# Minibinder mutations against a HicB family antitoxin

The target is a type II toxin-antitoxin system HicB family antitoxin from Methanothrix.

Target sequence: MASQASAIEFLERYPLLEFQVGVRKFLPLVVTSLQVDYDQGLWSVSLPFLDAVGISSDFQEARQRLFEYIDLLWNEYVLCPEEDLGETGRMQRNLLLELFSVS

Starting binder sequence: MTKLKRLVEDLEKLKEKYRTVKSKEALFKDLSEIGKKYGVPQEDTEKVFNELLKYLKDGGPKPGLAGVYKAAYLLTKAARKVEREQ

Structure prediction before any mutation:
């Protein structure tokens, strides 16, 4: 890790907190932050370890697009029968299960 | 900046159009048209589509909307690079 002070600043500004998409409520099981960038008039809000990002000229919309993408990952990898997944898909499924409790 | 905003909105329309992916060929054609509109070299759009194919082959049981979202992100990234180099 590059700096403990930088990590604390990210957690203060952009903590990953519980969020809801439609009927699913995602509770993070780890303490981490969203990565947020503004460049060329666009916000990018991401969770790099999921290779997941939301992009918009509006910050709240970028956040929502990220959460919608995480919900789609859940639907496609966690709610899919495990026997229907290949090796890479099972690894993605396991990562999602380690990161979120979903109700 | 208006150009990249329009790109993002065109890609949101693509996500809506492909809520159910029925044709990989149609999706590739639509991605290529958007890439061309925003100056993305066809070679880079092909790389984006090849990443999508990994999702369809290894990641899940069916062509999924998550793959379309991934392709949209990668195409946006390519377009940002083109804009920055101009």
């Amino acid at each position: 890790m590059a700096s403990q002070a930088s990590a604390i600043e990210f957690l203060e500004r952009y903590p990953l907190l519980e969020f809801q998409v439609g009927v699913r409520k995602f509770l993070p099981l780890v303490v981490t932050s969203l990565q947020v960038d503004y460049d060329q008039g666009l916000w990018s809000v991401s969770l790099p370890f999921l290779d997941a990002v939301g992009i918009s000229s509006d910050f709240q919309e970028a956040r929502q697009r990220l959460f919608e993408y995480i919900d789609l990952l859940w639907n496609e990898y966690v709610l899919c029968p495990e026997e229907d997944l290949g090796e890479t898909g099972r690894m993605q499924r396991n990562l999602l299960l380690e990161l979120f409790s979903v109700s | 900046m208006t150009k990249l905003k329009r790109l993002v909105e065109d890609l949101e329309k693509l996500k809506e159009k492909y809520r159910t992916v029925k044709s990989k060929e149609a999706l590739f054609k639509d991605l290529s048209e958007i890439g061309k509109k925003y100056g993305v070299p066809q070679e880079d759009t092909e790389k984006v589509f090849n990443e999508l194919l990994k999702y369809l082959k290894d990641g899940g049981p069916k062509p999924g909307l998550a793959g379309v979202y991934k392709a949209a992100y990668l195409l946006t990234k390519a377009a940002r690079k083109v804009e920055r180099e101009q």

All structures and binding outcomes here are computed predictions, and none has been measured.

## Trial 1: L65V/T76K

Q: In binder helix 4, Leu65 touches target Leu72 and makes a backbone hydrogen bond to target Glu76, while Thr76 touches target Ile55. What happens to predicted affinity with L65V/T76K?

A: Predicted affinity falls sharply, and no reliable complex emerges. Valine may lack reach, or lysine's charge may suit nonpolar target Ile55 poorly. The starting binder remains the best design so far.

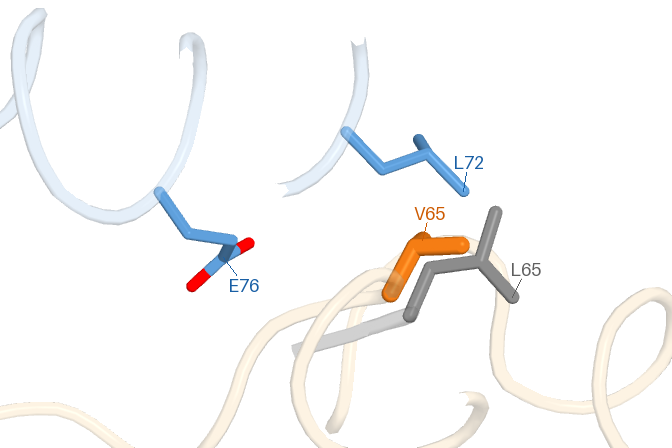
L65V near target Leu72 and Glu76, with the old side chain gray, the new one orange and target residues blue. Each close-up shows one of several predicted models, with close polar atoms joined by dashes; the description keeps to bonds found in a majority of the models.

## Trial 2: Y69D/R80I

Q: Binder Tyr69 rests against target Tyr69 and Leu72, and binder Arg80 hydrogen-bonds to target Asp39, Gln40, Leu42 and Ser44. Could Y69D/R80I boost predicted binding?

A: No, it is predicted to weaken binding greatly, and the binder's placement becomes uncertain. Lost aromatic packing or lost hydrogen bonds could be responsible.

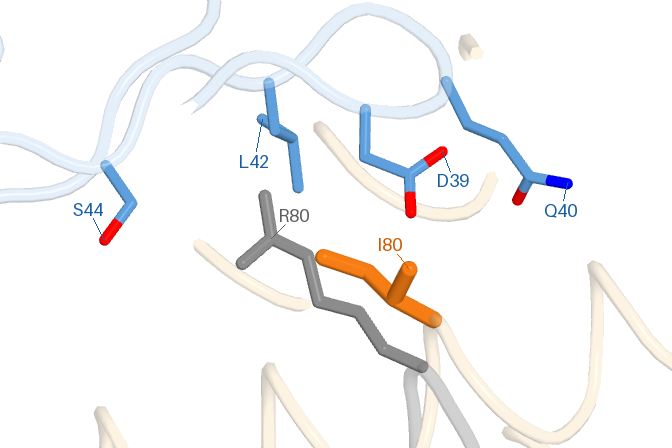
R80I near target Asp39, Gln40, Leu42 and Ser44.

## Trial 3: Y69I/R84K

Q: Along helix 4 from binder Tyr69, Arg84 forms a salt bridge with target Asp39 and a hydrogen bond with target Gln40. Is Y69I/R84K bad news for binding?

A: Yes, the prediction is very bad news, with no dependable binding mode. Preserving hydrophobicity and charge is apparently insufficient, so shape may matter at either position.

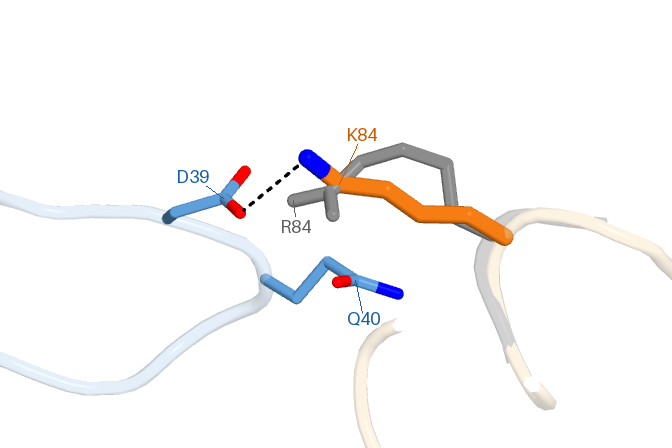
R84K near target Asp39 and Gln40.

## Trial 4: R80K

Q: Binder Arg80 supplements its hydrogen bonds by packing against target Gln40 and Leu42. Does R80K make the association less stable?

A: No, the modelled association becomes more stable, and R80K is carried forward. Lys80 retains that packing and the backbone hydrogen bond to target Gln40, while binder Asp58 gains contact with target Thr88. Arginine's other hydrogen bonds vanish, so local contacts do not explain the gain.

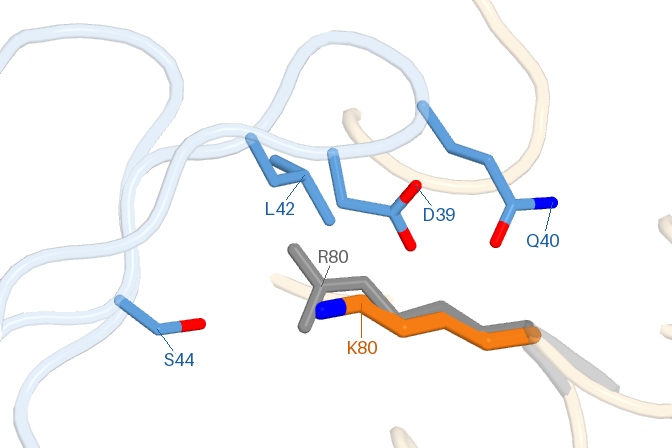
R80K near target Asp39, Gln40, Leu42 and Ser44.

## Trial 5: K80F

Q: Binder Lys80 now lies against target Gln40 and Leu42. Should I worry about K80F?

A: Yes, binding is predicted to worsen. Phe80 touches only target Leu42, and binder Arg84 loses its hydrogen bond to target Gln40. With target Asp39 nearby, this site probably prefers a positive charge.

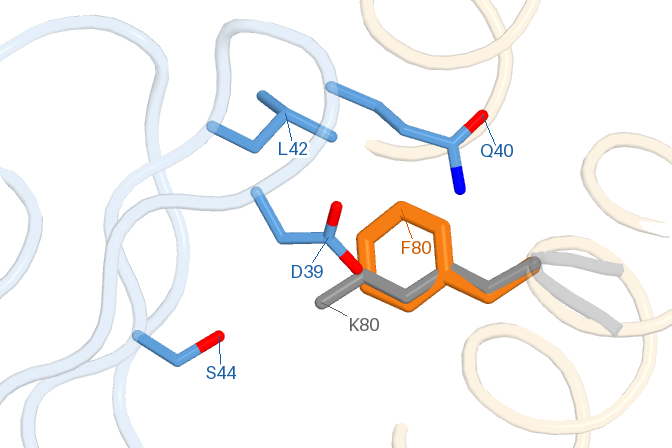
K80F near target Asp39, Gln40, Leu42 and Ser44.

## Trial 6: L65R/R84I

Q: Binder Leu65 meets target Leu72, and binder Arg84 engages target Asp39 and Gln40. Is binding worse or better with L65R/R84I?

A: It is predicted to be worse. Arg65 still touches target Leu72 and makes a backbone hydrogen bond to target Glu76, but Ile84 only grazes target Gln40. The lost salt bridge is a plausible cause, though neither mutation is tested alone.

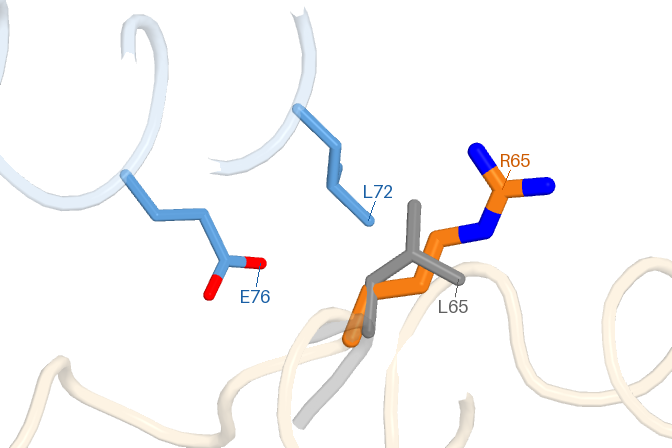
L65R near target Leu72 and Glu76.

## Trial 7: E12S/K80E

Q: Glu12 in binder helix 1 forms a salt bridge with target Arg65, and binder Lys80 contacts target Gln40 and Leu42. How does affinity respond to E12S/K80E?

A: Computed affinity drops steeply, leaving no trustworthy pose. Removing a salt bridge and putting an acid near target Asp39 may both spoil the charge match.

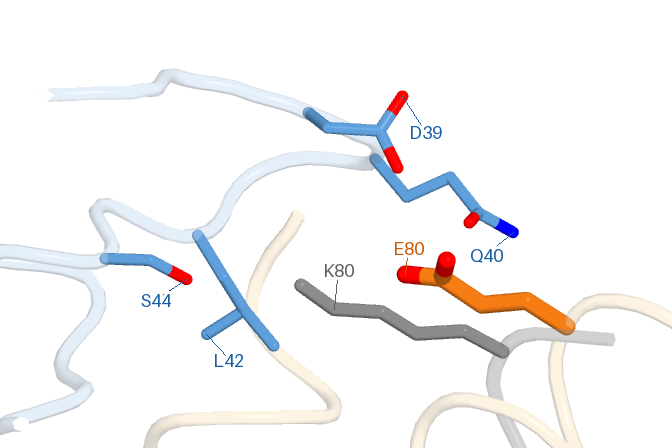
K80E overlaid on the earlier pose, near target Asp39, Gln40, Leu42 and Ser44.

## Trial 8: P61L/E83F

Q: Pro61, in a binder loop, touches target Cys80 and Asp84, while binder Glu83 brushes target Gln40. Could P61L/E83F strengthen predicted binding?

A: No, binding is expected to weaken. Neither new side chain holds a steady contact. Binder Asp58 also leaves target Thr88, and binder Tyr73 leaves target Ile55, suggesting a shifted fit.

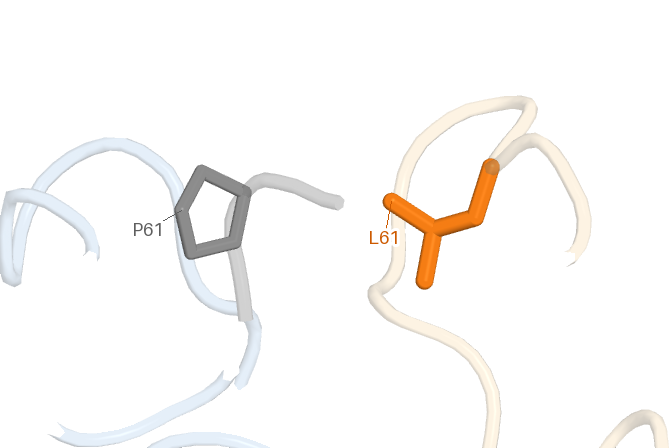
P61L with the old binder overlaid on the new pose, and no target residue near enough to draw.

## Trial 9: G59H/P61E

Q: Gly59 in binder helix 3 skims target Tyr77, Leu85 and Gly89, and binder Pro61 meets target Cys80 and Asp84. Is G59H/P61E bad news?

A: No, it is good news for predicted binding, and both mutations join the best design so far. His59 nestles against target Tyr77, Thr88 and Gln92, while Glu61 has no lasting contact. The ring may fill space that glycine leaves empty, though its effect is not isolated.

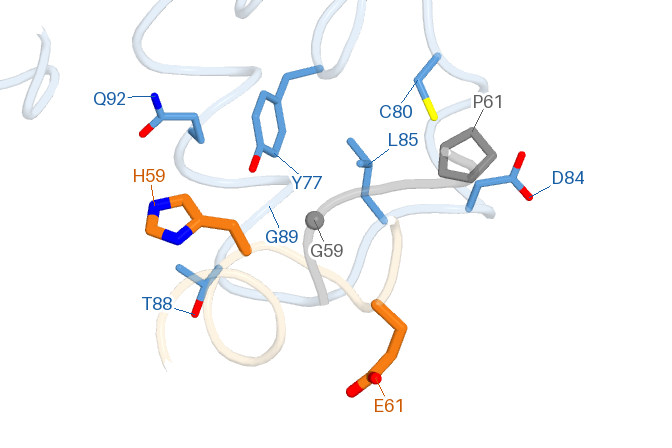
G59H/P61E near target Tyr77, Cys80, Asp84, Thr88 and Gln92.

## Trial 10: A66E

Q: Ala66 in binder helix 4 makes a backbone hydrogen bond to target Glu76. Does A66E destabilize the association?

A: Yes, the predicted association is far less stable, with no convincing arrangement. Glutamate may crowd this spot and repel target Glu76.

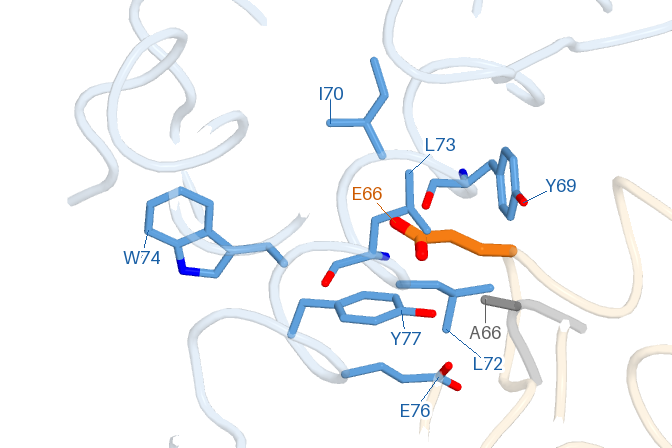
A66E overlaid on the earlier pose, near target Tyr69, Leu72, Leu73 and Glu76.

## Trial 11: D58E/A66K

Q: Binder Asp58 touches target Thr88 and makes a backbone hydrogen bond to it, while binder Ala66 adjoins target Glu76. Is D58E/A66K cause for worry?

A: Yes, binding is predicted to worsen greatly, and the pose is uncertain. Both charges fare badly at binder position 66, which suggests limited room, although D58E may contribute.

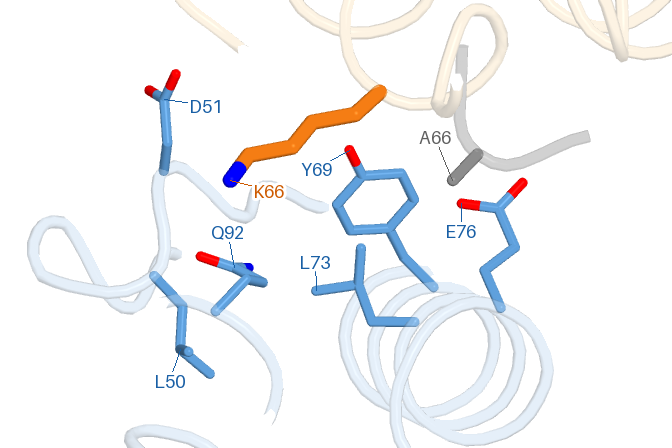
A66K near target Asp51, Tyr69, Leu73 and Glu76.

## Trial 12: M1Q/V8Y

Q: Binder Met1 has no steady partner, while Val8 in helix 1 sits against target Leu42 and Ile55. Is binding worse or better with M1Q/V8Y?

A: Much worse in the prediction, which yields no reliable complex. Tyrosine may be too bulky for this nonpolar patch, but M1Q cannot be excluded.

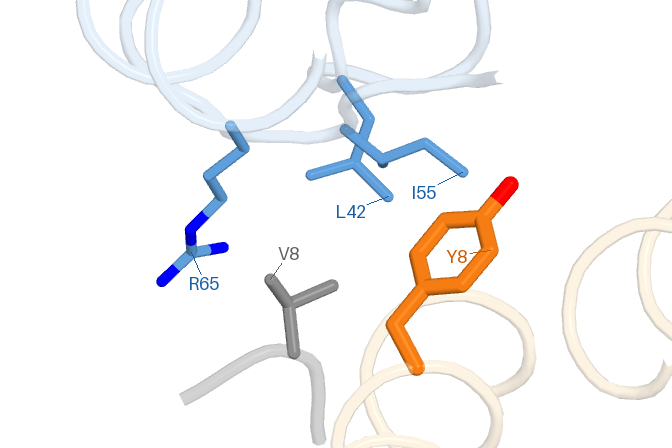
V8Y near target Leu42, Ile55 and Arg65.

## Trial 13: E9D/D58L

Q: Binder Glu9 pairs with target Arg65, close to like-charged target Glu61, and binder Asp58 contacts target Thr88. What happens to affinity with E9D/D58L?

A: Predicted affinity falls sharply. Neither replacement keeps a steady contact, and binder His59 loses its packing against target Tyr77. Aspartate may be too short for the salt bridge, and leucine may suit its polar surroundings poorly.

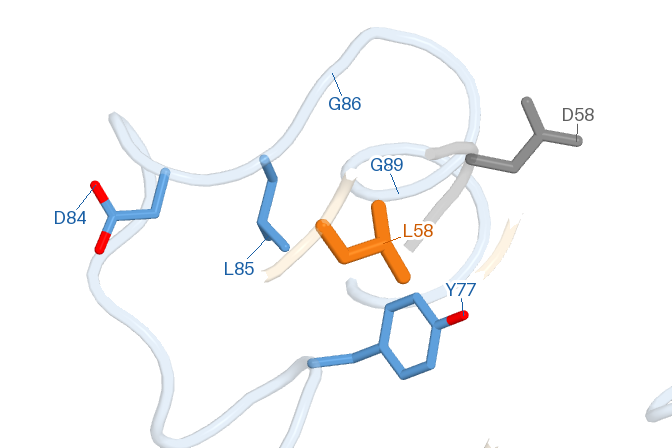
D58L with the old binder overlaid on the new pose, near target Tyr77, Asp84 and Leu85.

## Trial 14: M1N/K70L

Q: Binder Met1 lacks a stable contact, whereas Lys70 in helix 4 forms a salt bridge with target Asp51. Could M1N/K70L boost predicted binding?

A: No, weaker binding is expected. Asn1 only brushes target Gln40 and Gly41, and Leu70 hardly reaches target Tyr69. The missing charge pair is a likely, though unproven, cause.

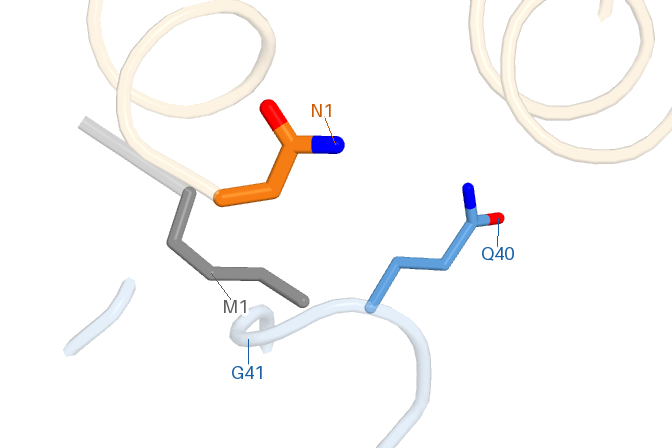
M1N near target Gln40 and Gly41.

## Trial 15: H59N/T76I

Q: Binder His59 contacts target Tyr77, Thr88 and Gln92, and binder Thr76 touches target Ile55. Is H59N/T76I bad news?

A: It is neither good nor bad: predicted binding stays about level, and neither mutation is kept. Asn59 merely grazes target Asp84, Ile76 still meets target Ile55, and binder Glu83 gains a hydrogen bond to target Gln40. Losses and gains may cancel.

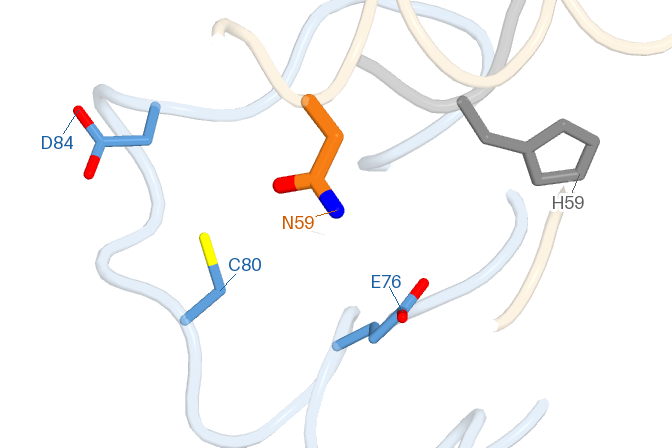
H59N with the old binder overlaid on the new pose, near target Glu76, Cys80 and Asp84.

## Trial 16: K62Y

Q: Lys62, in the binder loop before helix 4, has no consistent target contact. Does K62Y make the association less stable?

A: Yes, modelled stability drops greatly, and the binder has no clear placement. The contacts do not explain this result.

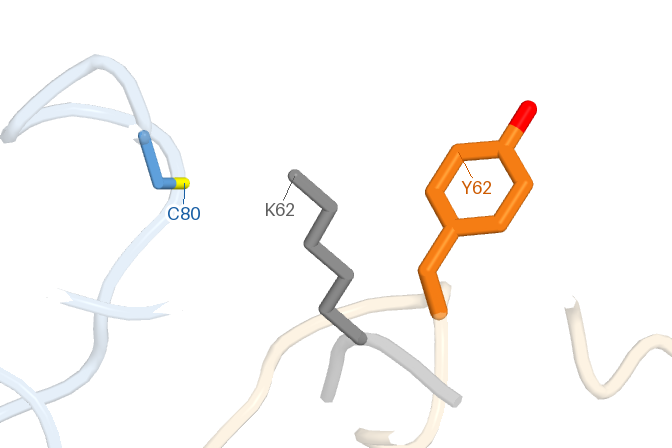
K62Y near target Cys80.

## Trial 17: V8R/L65I

Q: Binder Val8 touches target Leu42 and Ile55, and binder Leu65 contacts target Leu72 and Glu76. Should I worry about V8R/L65I?

A: Yes, binding is predicted to be far worse, with no dependable pose. Arginine may crowd the nonpolar patch, and isoleucine, branching near the backbone like valine, may substitute poorly for leucine.

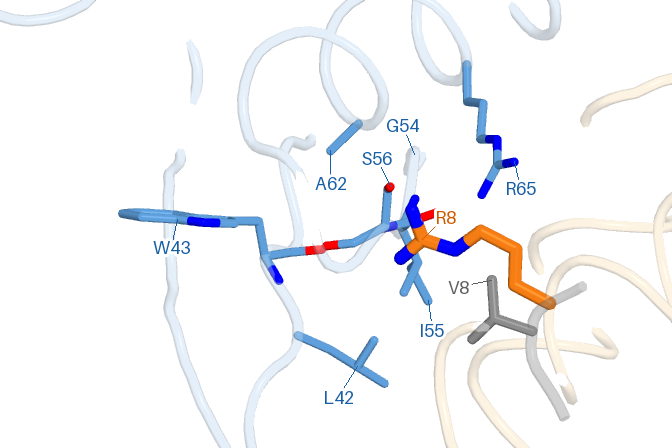
V8R overlaid on the earlier pose, near target Leu42, Ile55 and Arg65.

## Trial 18: M1L/L4T

Q: Binder Met1 has no regular partner, and Leu4 in helix 1 leans on target Gln40. Is binding worse or better with M1L/L4T?

A: Far worse, as computed. Leu1 reaches target Gln40 and Thr4 meets target Leu42. However, binder Lys5 and Tyr73 lose contact with target Ser57 and Ile55, respectively, and binder Lys80 loses its hydrogen bond to target Gln40. The new contacts may come at the expense of the wider fit.

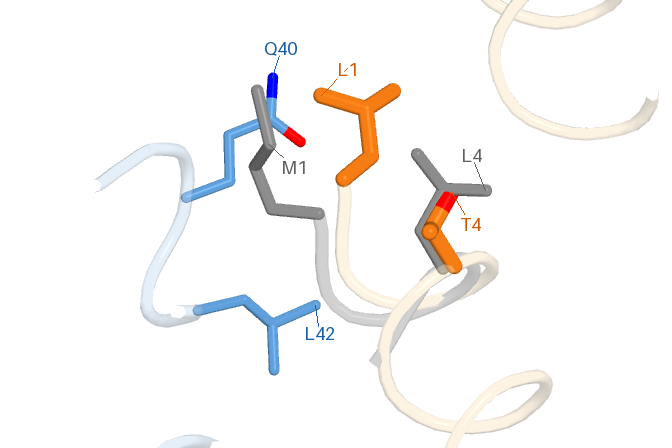
M1L/L4T with the old binder overlaid on the new pose, near target Gln40 and Leu42.

## Trial 19: E61P/G64F

Q: Binder Glu61 has no steady contact, and Gly64 in helix 4 skims target Glu76. What happens to affinity with E61P/G64F?

A: Predicted affinity rises greatly, and both mutations are kept. Neither residue gains a contact, but their neighbors do: binder His59 forms a backbone-to-backbone hydrogen bond with target Gly86, and binder Lys62 and Pro63 meet target Cys80 and Leu85, respectively. Binder Thr76 loses contact with target Ile55. Restoring proline and replacing flexible glycine may settle the loop against the target.

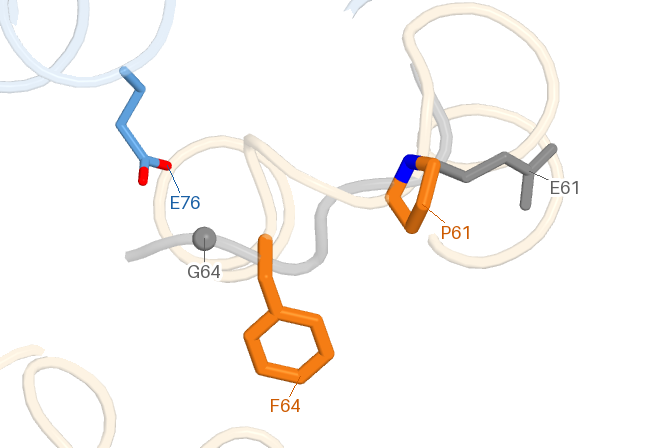
E61P/G64F near target Glu76.

## The best design overall

The best design carries G59H/G64F/R80K and is predicted to bind far better than the starting binder, with a confidently modelled interface.

Final sequence: MTKLKRLVEDLEKLKEKYRTVKSKEALFKDLSEIGKKYGVPQEDTEKVFNELLKYLKDHGPKPFLAGVYKAAYLLTKAAKKVEREQ

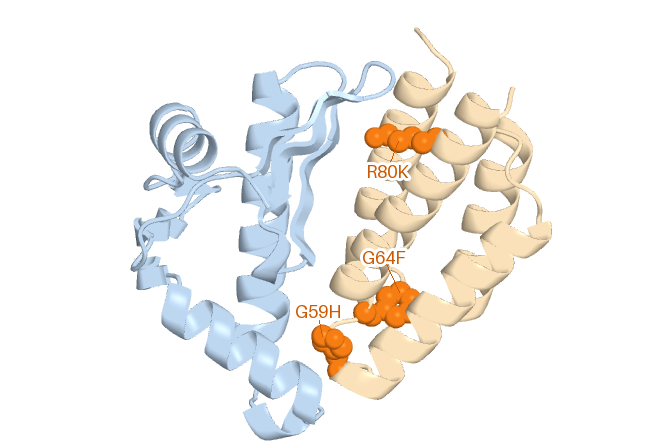
The final complex, with the target pale blue, the binder pale orange and side chains that differ from the start as orange spheres.

## What this target wants from a binder

The predictions favor nonpolar side chains of matching shape: compact binder Val8 against target Leu42 and Ile55, binder Leu65 and Tyr69 against target Leu72, and aromatic binder Tyr73 over target Val53 and Ile55.

Around these, they favor complementary charges. Binder Glu9 and Glu12 pair with target Arg65, binder Lys70 with target Asp51, and binder Lys80 and Arg84 with target Asp39. At binder position 80, lysine outperforms both arginine and phenylalanine.

Near the target surface from Glu76 to Gly89, they favor binder Pro61 together with Phe64, probably for loop shape, and a small residue at binder position 66. Binder His59 packs well here, though asparagine is tolerated alongside T76I.

The predictions argue against A66E and K62Y, each very costly alone. Paired mutations also suggest avoiding bulk at binder position 8, the loss of salt bridges, and replacement of binder Leu4, Leu65 or Tyr69.